Target, a THAP-type domain-containing protein from Macrosiphini: MVNFCSGFDCTSSSDVRKDLSFHKFPLKEKERLQQWVHAVRRKDFKPTSSSTLCSLHFKETDFYSAVVSGKKMLKKSAVPTVFNLPIHLTTKIKERRIL

Starting nanobody: EVQLVESGGGLVQAGGSLGLSCSASGLDFDDNPYGWYRQAPGKQREFVARISYLGRALYADTVKGRFTISRDNAKNTVYLQMNSLKPEDTAVYYCSSVDYNNRQYWGQGTLVTVSS

In silico complex, binder last:
């Protein structure tokens, strides 16, 4: 199964970037889910059990320091904070959503 | 309904060049990346290139420096310029996109044949 990153303008997928990890949205944790959805900044974004976000969108400190089976493990409290969105894109997204 | 339609395939000599295009319809693709995969006879489909809405490109190692992906968002069209073609580039080339829920969409494919 190929996982694609849900991050806005992200091109990562598990078949191409084998160095990245892909993390499912916390669908059962309402407050964390809202934080993840807000951070992604996609119009009308409604993640499902198939939606993932790649490790590029998390700080190094969001992962446990110990590596299990060669993969970094994401902390339960982690919220994605690493996005490279230019300021003009933020304005363009707002304009696309207005009448 | 999402539709992807490839064009530009054909027969070309080794060392030559060929441009592919993919016309996309369906407004749900505004924020999604578009890309190209290829499948040679008897082989699994493999990644070729992907481009984001803002123009960030990703290439398979086997095509870096020879292929260029580009995108015209006003026309909702994606292009793959293929230079320095080799016989091993012979394949059916598929335009593809993916939505934020991991659903991939595929075109019907366009055949590229590179003769020695």
């Amino acid at each position: 199964m190929v996982n694609f990153c849900s991050g806005f303008d992200c091109t990562s997928s598990s078949d191409v970037r084998k160095d990245l990890s892909f993390h499912k949205f916390p669908l059962k944790e309402k407050e964390r889910l809202q934080q993840w959805v807000h951070a992604v900044r996609r119009k009308d974004f409604k993640p499902t059990s198939s939606s993932t976000l790649c490790s590029l969108h998390f700080k190094e400190t969001d992962f446990y320091s110990a590596v299990v089976s060669g993969k970094k493990m994401l902390k339960k409290s982690a919220v994605p904070t690493v996005f490279n969105l230019p300021i003009h894109l933020t304005t363009k997204i707002k304009e696309r959503r207005i009448l | 309904e999402v539709q992807l339609v490839e064009s530009g395939g054909g027969l070309v000599q080794a060392g030559g060049s060929l441009g592919l295009s993919c016309s996309a319809s369906g407004l749900d693709f505004d924020d999604n990346p578009y890309g190209w995969y290829r499948q040679a006879p008897g082989k699994q489909r493999e990644f070729v290139a992907r481009i984001s809405y803002l123009g960030r490109a990703l290439y398979a190692d086997t095509v870096k420096g020879r292929f260029t992906i580009s995108r015209d968002n006003a026309k909702n069209t994606v292009y793959l310029q293929m230079n320095s073609l080799k016989p091993e580039d012979t394949a059916v080339y598929y335009c593809s996109s993916v939505d934020y829920n991991n659903r991939q969409y595929w075109g019907q494919g366009t055949l590229v044949t590179v003769s020695s």

The site is almost all loop, including the target's Phe4, Phe8, Asp9, Thr11, Val16 and the stretch from Arg42 to Ser51. No experiments stand behind what follows: structures and binding effects alike are computational predictions. Numbering is sequential along each chain, without an antibody scheme. Each round alters the template, the best design so far, beginning with the starting nanobody.

Problem 1. What does R50H+R56N+N102G, in CDR2 and CDR3, do?

Solution. It is predicted to be severely damaging. In the template, Arg50 hydrogen-bonds to target Thr11 and Ser13, Arg56 forms a salt bridge with target Asp9, and Asn102 bonds to the target backbone. The variant has no reliable pose. Shortening three polar anchors may explain this, though their effects cannot be separated.

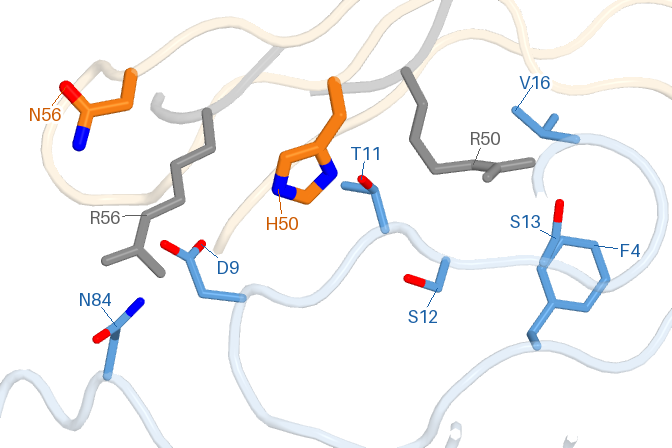
R50H and R56N near target Asp9, Thr11 and Ser13, with old side chains gray, new ones orange and target residues blue. These views use one predicted model apiece and draw its polar contacts as dashes; the text follows the consensus of the predictions, so the two can differ.

Problem 2. How does S52N+R56H, both in CDR2, fare?

Solution. It badly underperforms in silico, and its placement is uncertain. The template's Ser52 and Arg56 both engage target Asp9. Asparagine needs more room than serine, while histidine is shorter than arginine and mostly neutral, so either could disturb that hold.

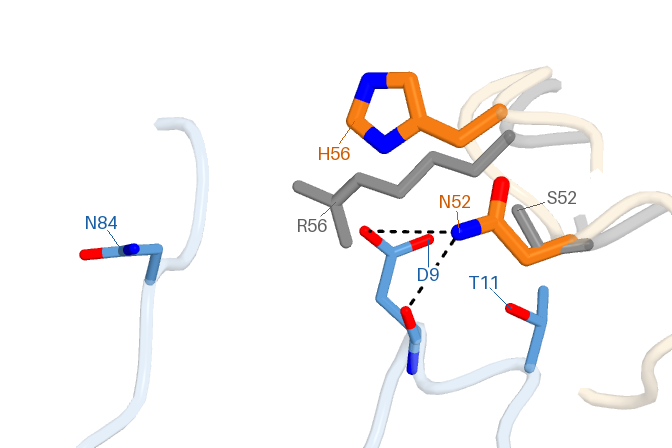
S52N and R56H beside target Asp9, Thr11 and Asn84.

Problem 3. What follows from Y53I+L58Y in CDR2 with N102H in CDR3?

Solution. Predicted affinity is lower. Ile53 keeps the backbone bond to target Asp9 and touches Phe8. Tyr58 leans on target Thr11, where leucine met Val16. His102 bonds to target Phe4 and Ser6 but loses asparagine's bond to target Ser50. Arg56 also releases target Asn84, and the losses apparently outweigh the gains.

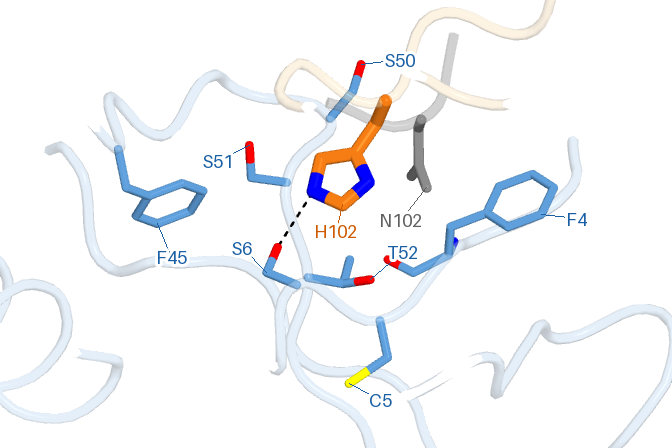
N102H among target Phe4, Ser6, Ser50 and Ser51.

Problem 4. What is the effect of S52D in CDR2 with Y100F in CDR3?

Solution. The pair is predicted to be very harmful, and yields no dependable pose. Aspartate would put a negative charge beside target Asp9, serine's former partner. Phenylalanine lacks the hydroxyl with which Tyr100 probably bonds to the backbone of target Asp44.

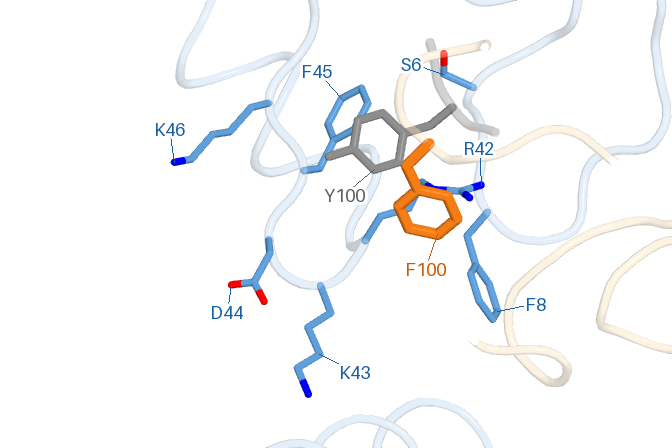
Y100F, with the variant laid onto the template's pose, near target Arg42, Asp44, Phe45 and Lys46.

Problem 5. How does Y100F+N102W, both in CDR3, compare?

Solution. It is far inferior by the score, with no trustworthy placement. Besides the loss of the tyrosine hydroxyl, a bulky ring replaces the small amide that bonds to the backbone of target Phe4 and Ser50. Crowding and lost bonds are both plausible causes.

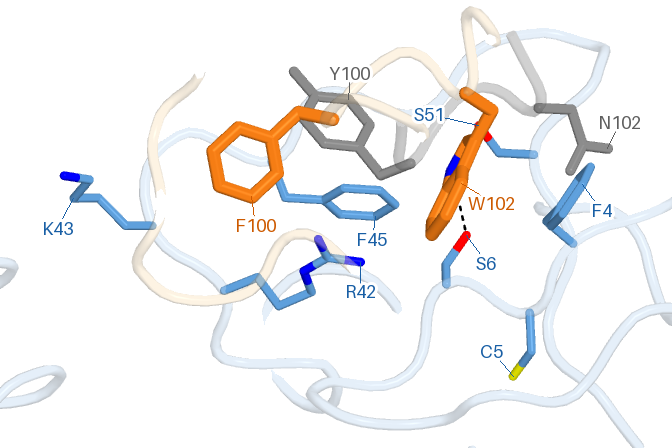
N102W and Y100F near target Phe4, Ser6, Arg42 and Phe45.

Problem 6. What happens with N32D in CDR1 and S52I in CDR2?

Solution. Predicted affinity falls, and the pose is unresolved. Asn32 hydrogen-bonds to target Arg42, which should also welcome an aspartate. Suspicion therefore rests on the branched, nonpolar Ile52, which cannot reproduce serine's bond to target Asp9.

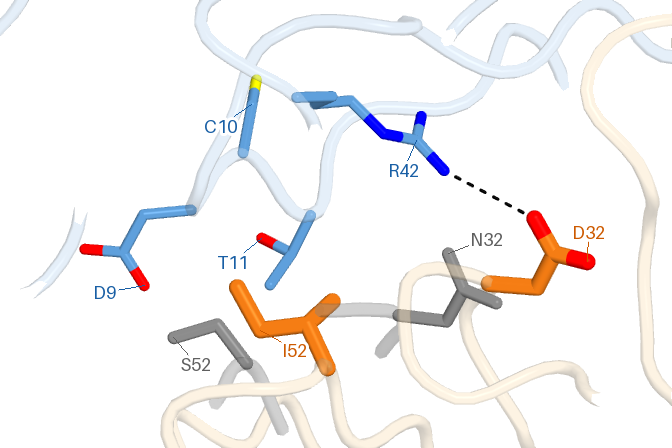
S52I and N32D near target Asp9, Thr11 and Arg42.

Problem 7. What does D31L in CDR1 with S52G in CDR2 do?

Solution. It is predicted to be advantageous and becomes the template. Leu31 keeps aspartate's contact with target Phe8 and adds Arg42. Gly52 gives up serine's bond and only grazes target Asp9 and Thr11. However, the backbone of binder Gly55 now bonds to target Asp9, and Tyr53 rests on target Phe8. Removing a side chain may let CDR2 settle closer, though neither replacement is tested alone.

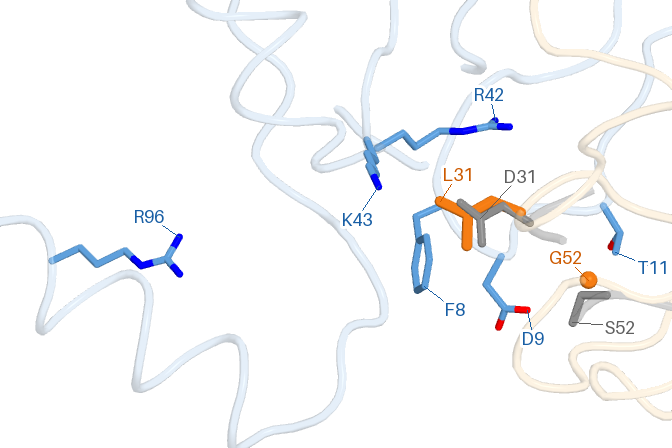
D31L and S52G near target Phe8, Asp9, Thr11 and Arg42.

Problem 8. How does L31D in CDR1 with N101R+R103K in CDR3 fare?

Solution. It outperforms the template in silico, and all three replacements carry forward. The restored Asp31 keeps leucine's contacts, adding a salt bridge to target Arg42 and a bond to the backbone of Lys43. Arg101 still lies against target Thr48 but loses asparagine's hydrogen bonds. Position 103 has no lasting contact before or after. The charge pair is a plausible source of the gain, as are new backbone bonds from Arg56 to target Asp9 and from Asn102 to target Val2.

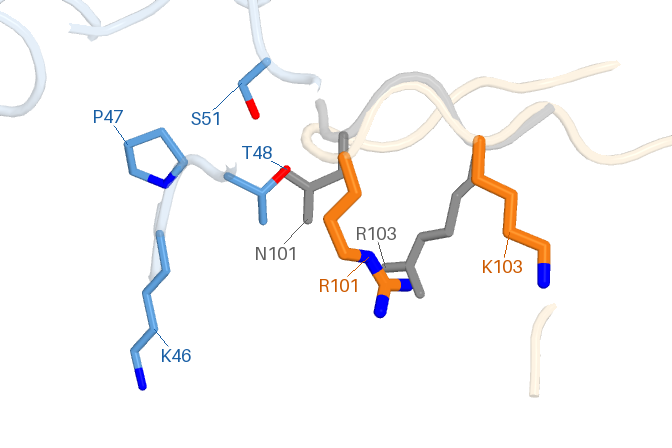
N101R and R103K, with target Lys46, Pro47, Thr48 and Ser51.

Problem 9. What comes of G52K+L54Q in CDR2 with Y100Q in CDR3?

Solution. Predicted affinity is much lower. Lys52 reaches the backbone of target Gly7 and Cys10, but brings positive charge near target Arg42. Binder positions 53, 54 and 55 all lose their backbone bonds to target Asp9, suggesting a displaced loop. Gln54 also loses leucine's contact with target Leu89, and Gln100 lacks tyrosine's packing along target Phe45, Lys46 and Pro47.

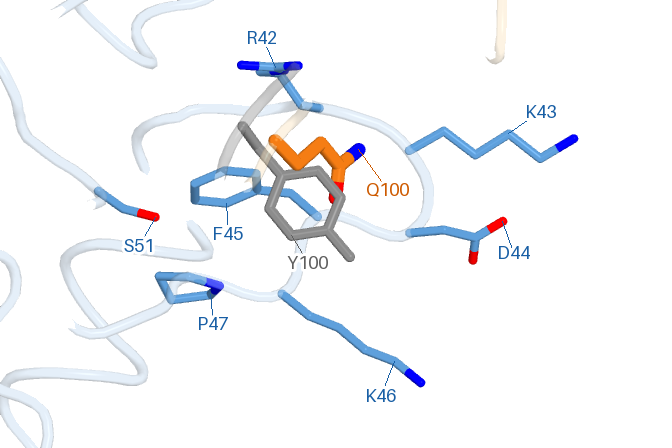
Y100Q beside target Phe45, Lys46, Pro47 and Ser51.

Problem 10. What is the effect of Y53W in CDR2 with V98W in CDR3?

Solution. It is inferior by the score. Trp53 repeats tyrosine's contacts with target Phe8 and Asp9, while Trp98 adds target Thr11 to valine's Phe4. Meanwhile, Asp31 loses its salt bridge and Asn32 its hydrogen bond to target Arg42, and Arg50 leaves target Phe4. The larger rings seem to unsettle other contacts.

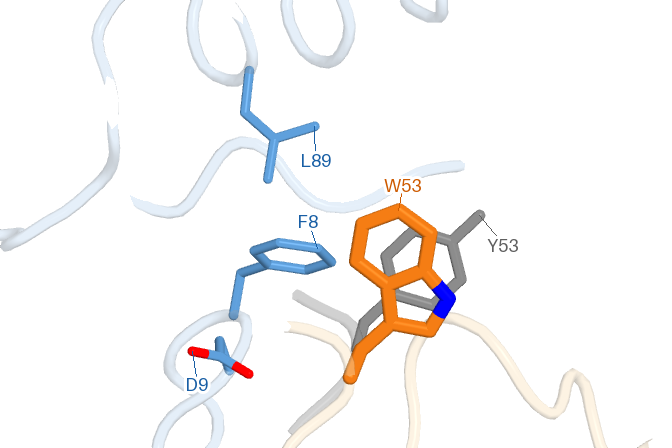
Y53W near target Phe8, Asp9 and Leu89.

Problem 11. How does I51Y in CDR2 with V98Y in CDR3 compare?

Solution. It is predicted to be harmful. Neither tyrosine finds a new partner: position 51 still just brushes target Thr11, and position 98 still meets target Phe4. Gly55 and Arg56 lose their backbone bonds to target Asp9, and Tyr53 leaves target Phe8, so the added bulk may be shifting CDR2.

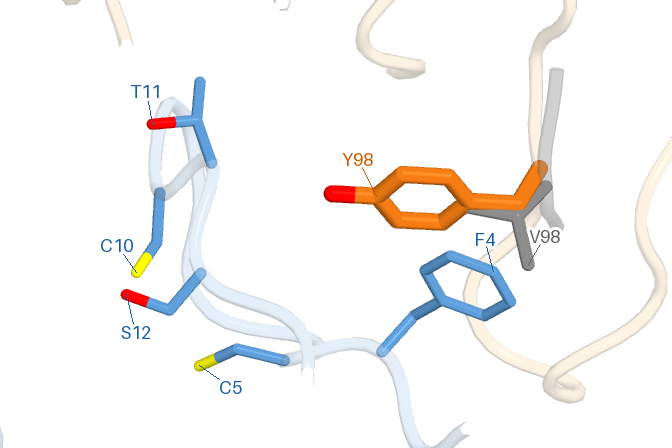
V98Y near target Phe4, Cys10 and Thr11.

Problem 12. What does N32E in CDR1 with L58S in CDR2 do?

Solution. The variant underperforms in silico. Glu32 turns the hydrogen bond with target Arg42 into a salt bridge. Ser58 bonds to target Thr11 but gives up leucine's packing against Thr11 and Val16. That lost nonpolar cover is the likelier cost, although glutamate's length could also matter.

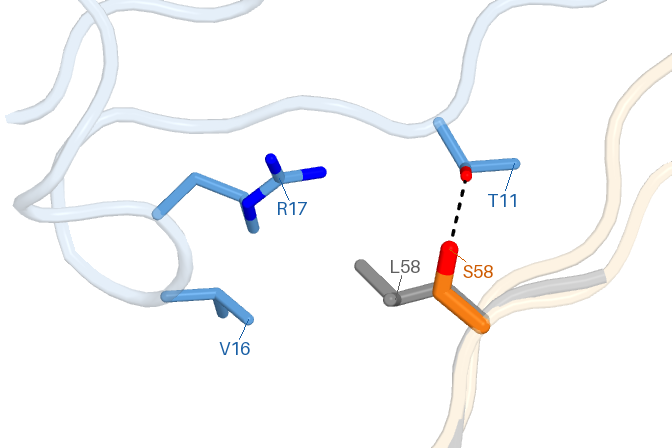
L58S beside target Thr11, Val16 and Arg17.

Problem 13. What follows from N32D+Y34R, both in CDR1?

Solution. The pair is predicted to be helpful and enters the template. Asp32 forms a salt bridge with target Arg42, where asparagine made a hydrogen bond, and Tyr100 gains contact with target Ser6. Position 34 makes no persistent contact as either residue, so contacts cannot explain any part it plays. The result supports suspecting Ile52 in round 6, though the template has changed since.

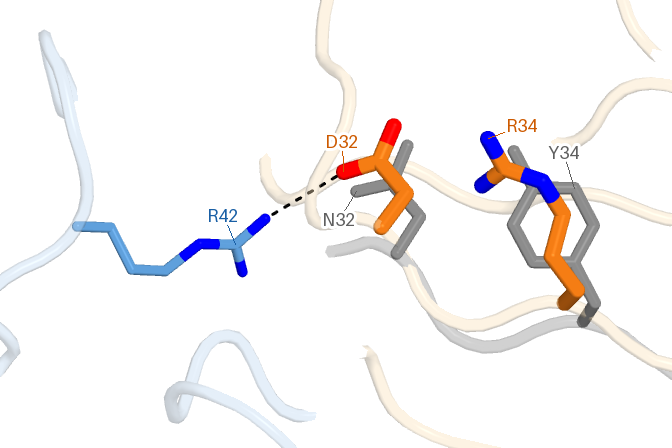
N32D and Y34R, with target Arg42.

Problem 14. How does G52Y in CDR2 with Y100M+N102Y in CDR3 fare?

Solution. It is predicted to be highly damaging, and no credible pose emerges. A large ring replaces glycine beside target Asp9. Methionine cannot reproduce Tyr100's flat ring or hydroxyl, and Tyr102 removes the amide that bonds to the backbone of target Val2 and Phe4. Any of these could be responsible.

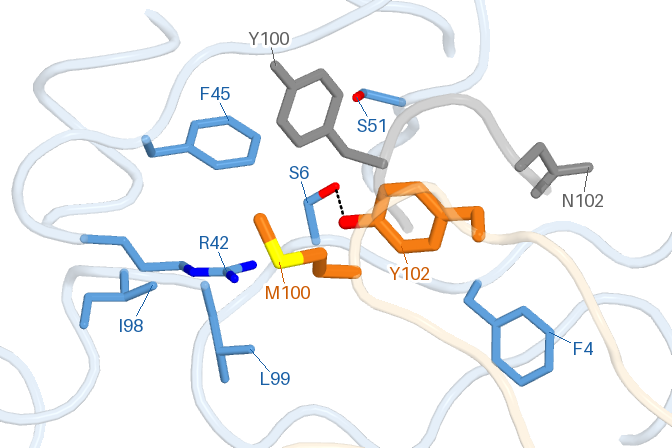
N102Y and Y100M near target Phe4, Ser6, Arg42 and Phe45.

Problem 15. What happens with Y100G+R101N, both in CDR3?

Solution. Predicted affinity drops. Gly100 makes backbone bonds to target Ser6 and Ser51, but tyrosine's broad contact with target Arg42 and Asp44 through Pro47 disappears. Asn101 recovers hydrogen bonds to target Thr48 and Ser51, which apparently cannot make up for it.

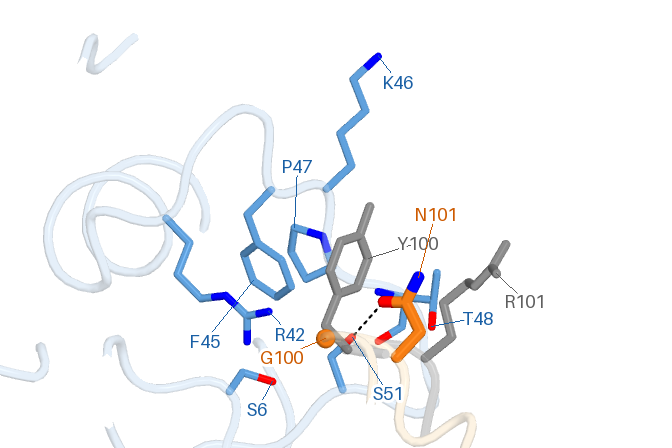
Y100G and R101N near target Phe45, Lys46, Thr48 and Ser51.

Problem 16. What is the effect of R56Y in CDR2 with Y100N+N102H in CDR3?

Solution. The score marks it as greatly inferior. Tyr56 touches target Thr11, abandoning arginine's bonds to Asp9 and Asn84. Asn100 keeps only target Phe45 of tyrosine's many partners. His102 holds target Phe4 but loses Val2 and Ser50. Arg101 also comes near target Lys46, a like charge, so several penalties probably add up.

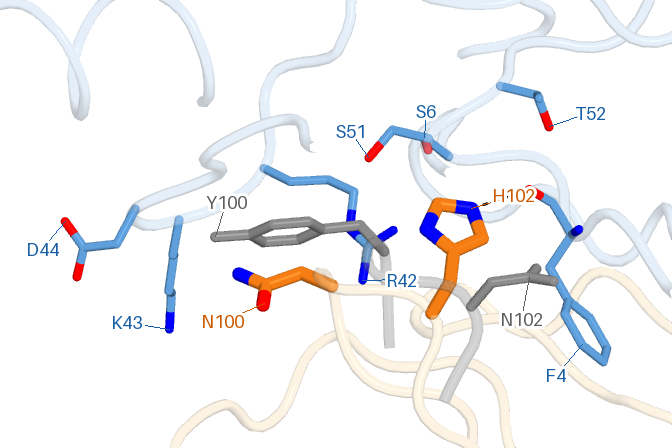
Y100N and N102H near target Phe4, Ser6, Arg42 and Asp44.

Problem 17. How does G52R+R56K, both in CDR2, compare?

Solution. In silico, it underperforms by a wide margin. Like lysine in round 9, Arg52 bonds to the backbone of target Gly7 and Cys10 while approaching target Arg42, and Tyr53 again loses its hold on target Phe8 and Asp9. Lys56 touches target Asp9 and Thr11 but lacks arginine's bonds to Asp9 and Asn84. Keeping the charge at 56 does not rescue this pair.

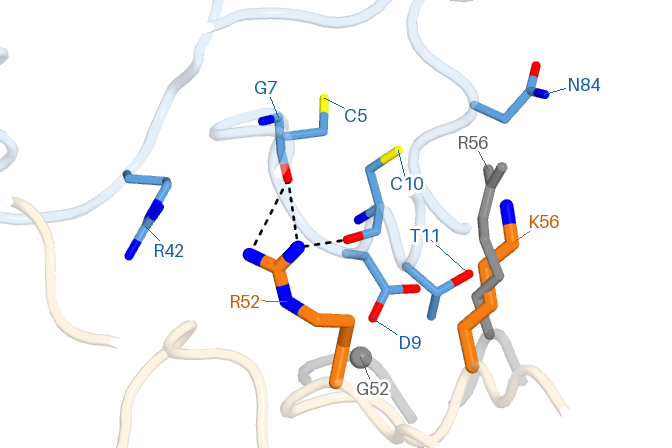
G52R and R56K near target Gly7, Asp9, Cys10, Arg42 and Asn84.

The best design overall comes from round 13. It carries N32D+Y34R+S52G+N101R+R103K, is far superior to the start by the score, and has a confidently predicted interface.

Final nanobody: EVQLVESGGGLVQAGGSLGLSCSASGLDFDDDPRGWYRQAPGKQREFVARIGYLGRALYADTVKGRFTISRDNAKNTVYLQMNSLKPEDTAVYYCSSVDYRNKQYWGQGTLVTVSS

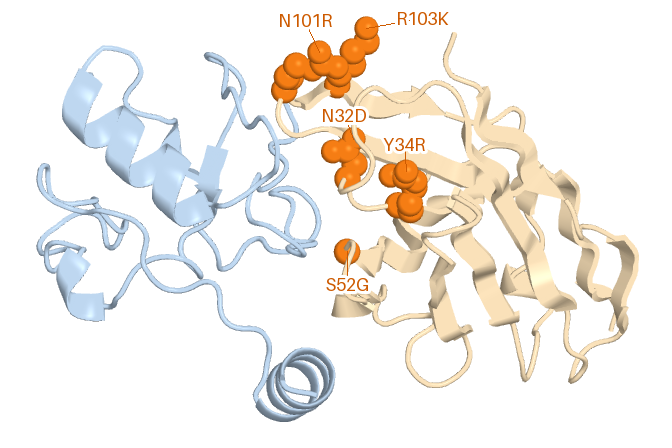
The whole final complex, target pale blue and binder pale orange, with side chains that differ from the start as orange spheres.

What does this target want? Every round combines replacements, so the preferences are inferred. The predictions favor aspartates at binder positions 31 and 32, paired with target Arg42. They favor glycine at 52, which appears to let the backbone of binder residues 53 to 56 gather around target Asp9, with Arg56 also reaching target Asn84 and Arg50 bonding to target Thr11 and Ser13.

For packing, they favor Leu54 against target Phe8, Leu58 over target Val16 and a compact Val98 on target Phe4. In CDR3, Tyr100 supplies a ring and hydroxyl along target Arg42 to Pro47, and Asn102 supplies a small amide for the backbone of target Val2 and Phe4.

The predictions disfavor anything larger than serine at binder position 52, especially positive charge near target Arg42, and bigger rings at 51, 53 or 98. Every variant that replaces Arg56, Tyr100 or Asn102 also has lower predicted affinity, even when it makes new contacts.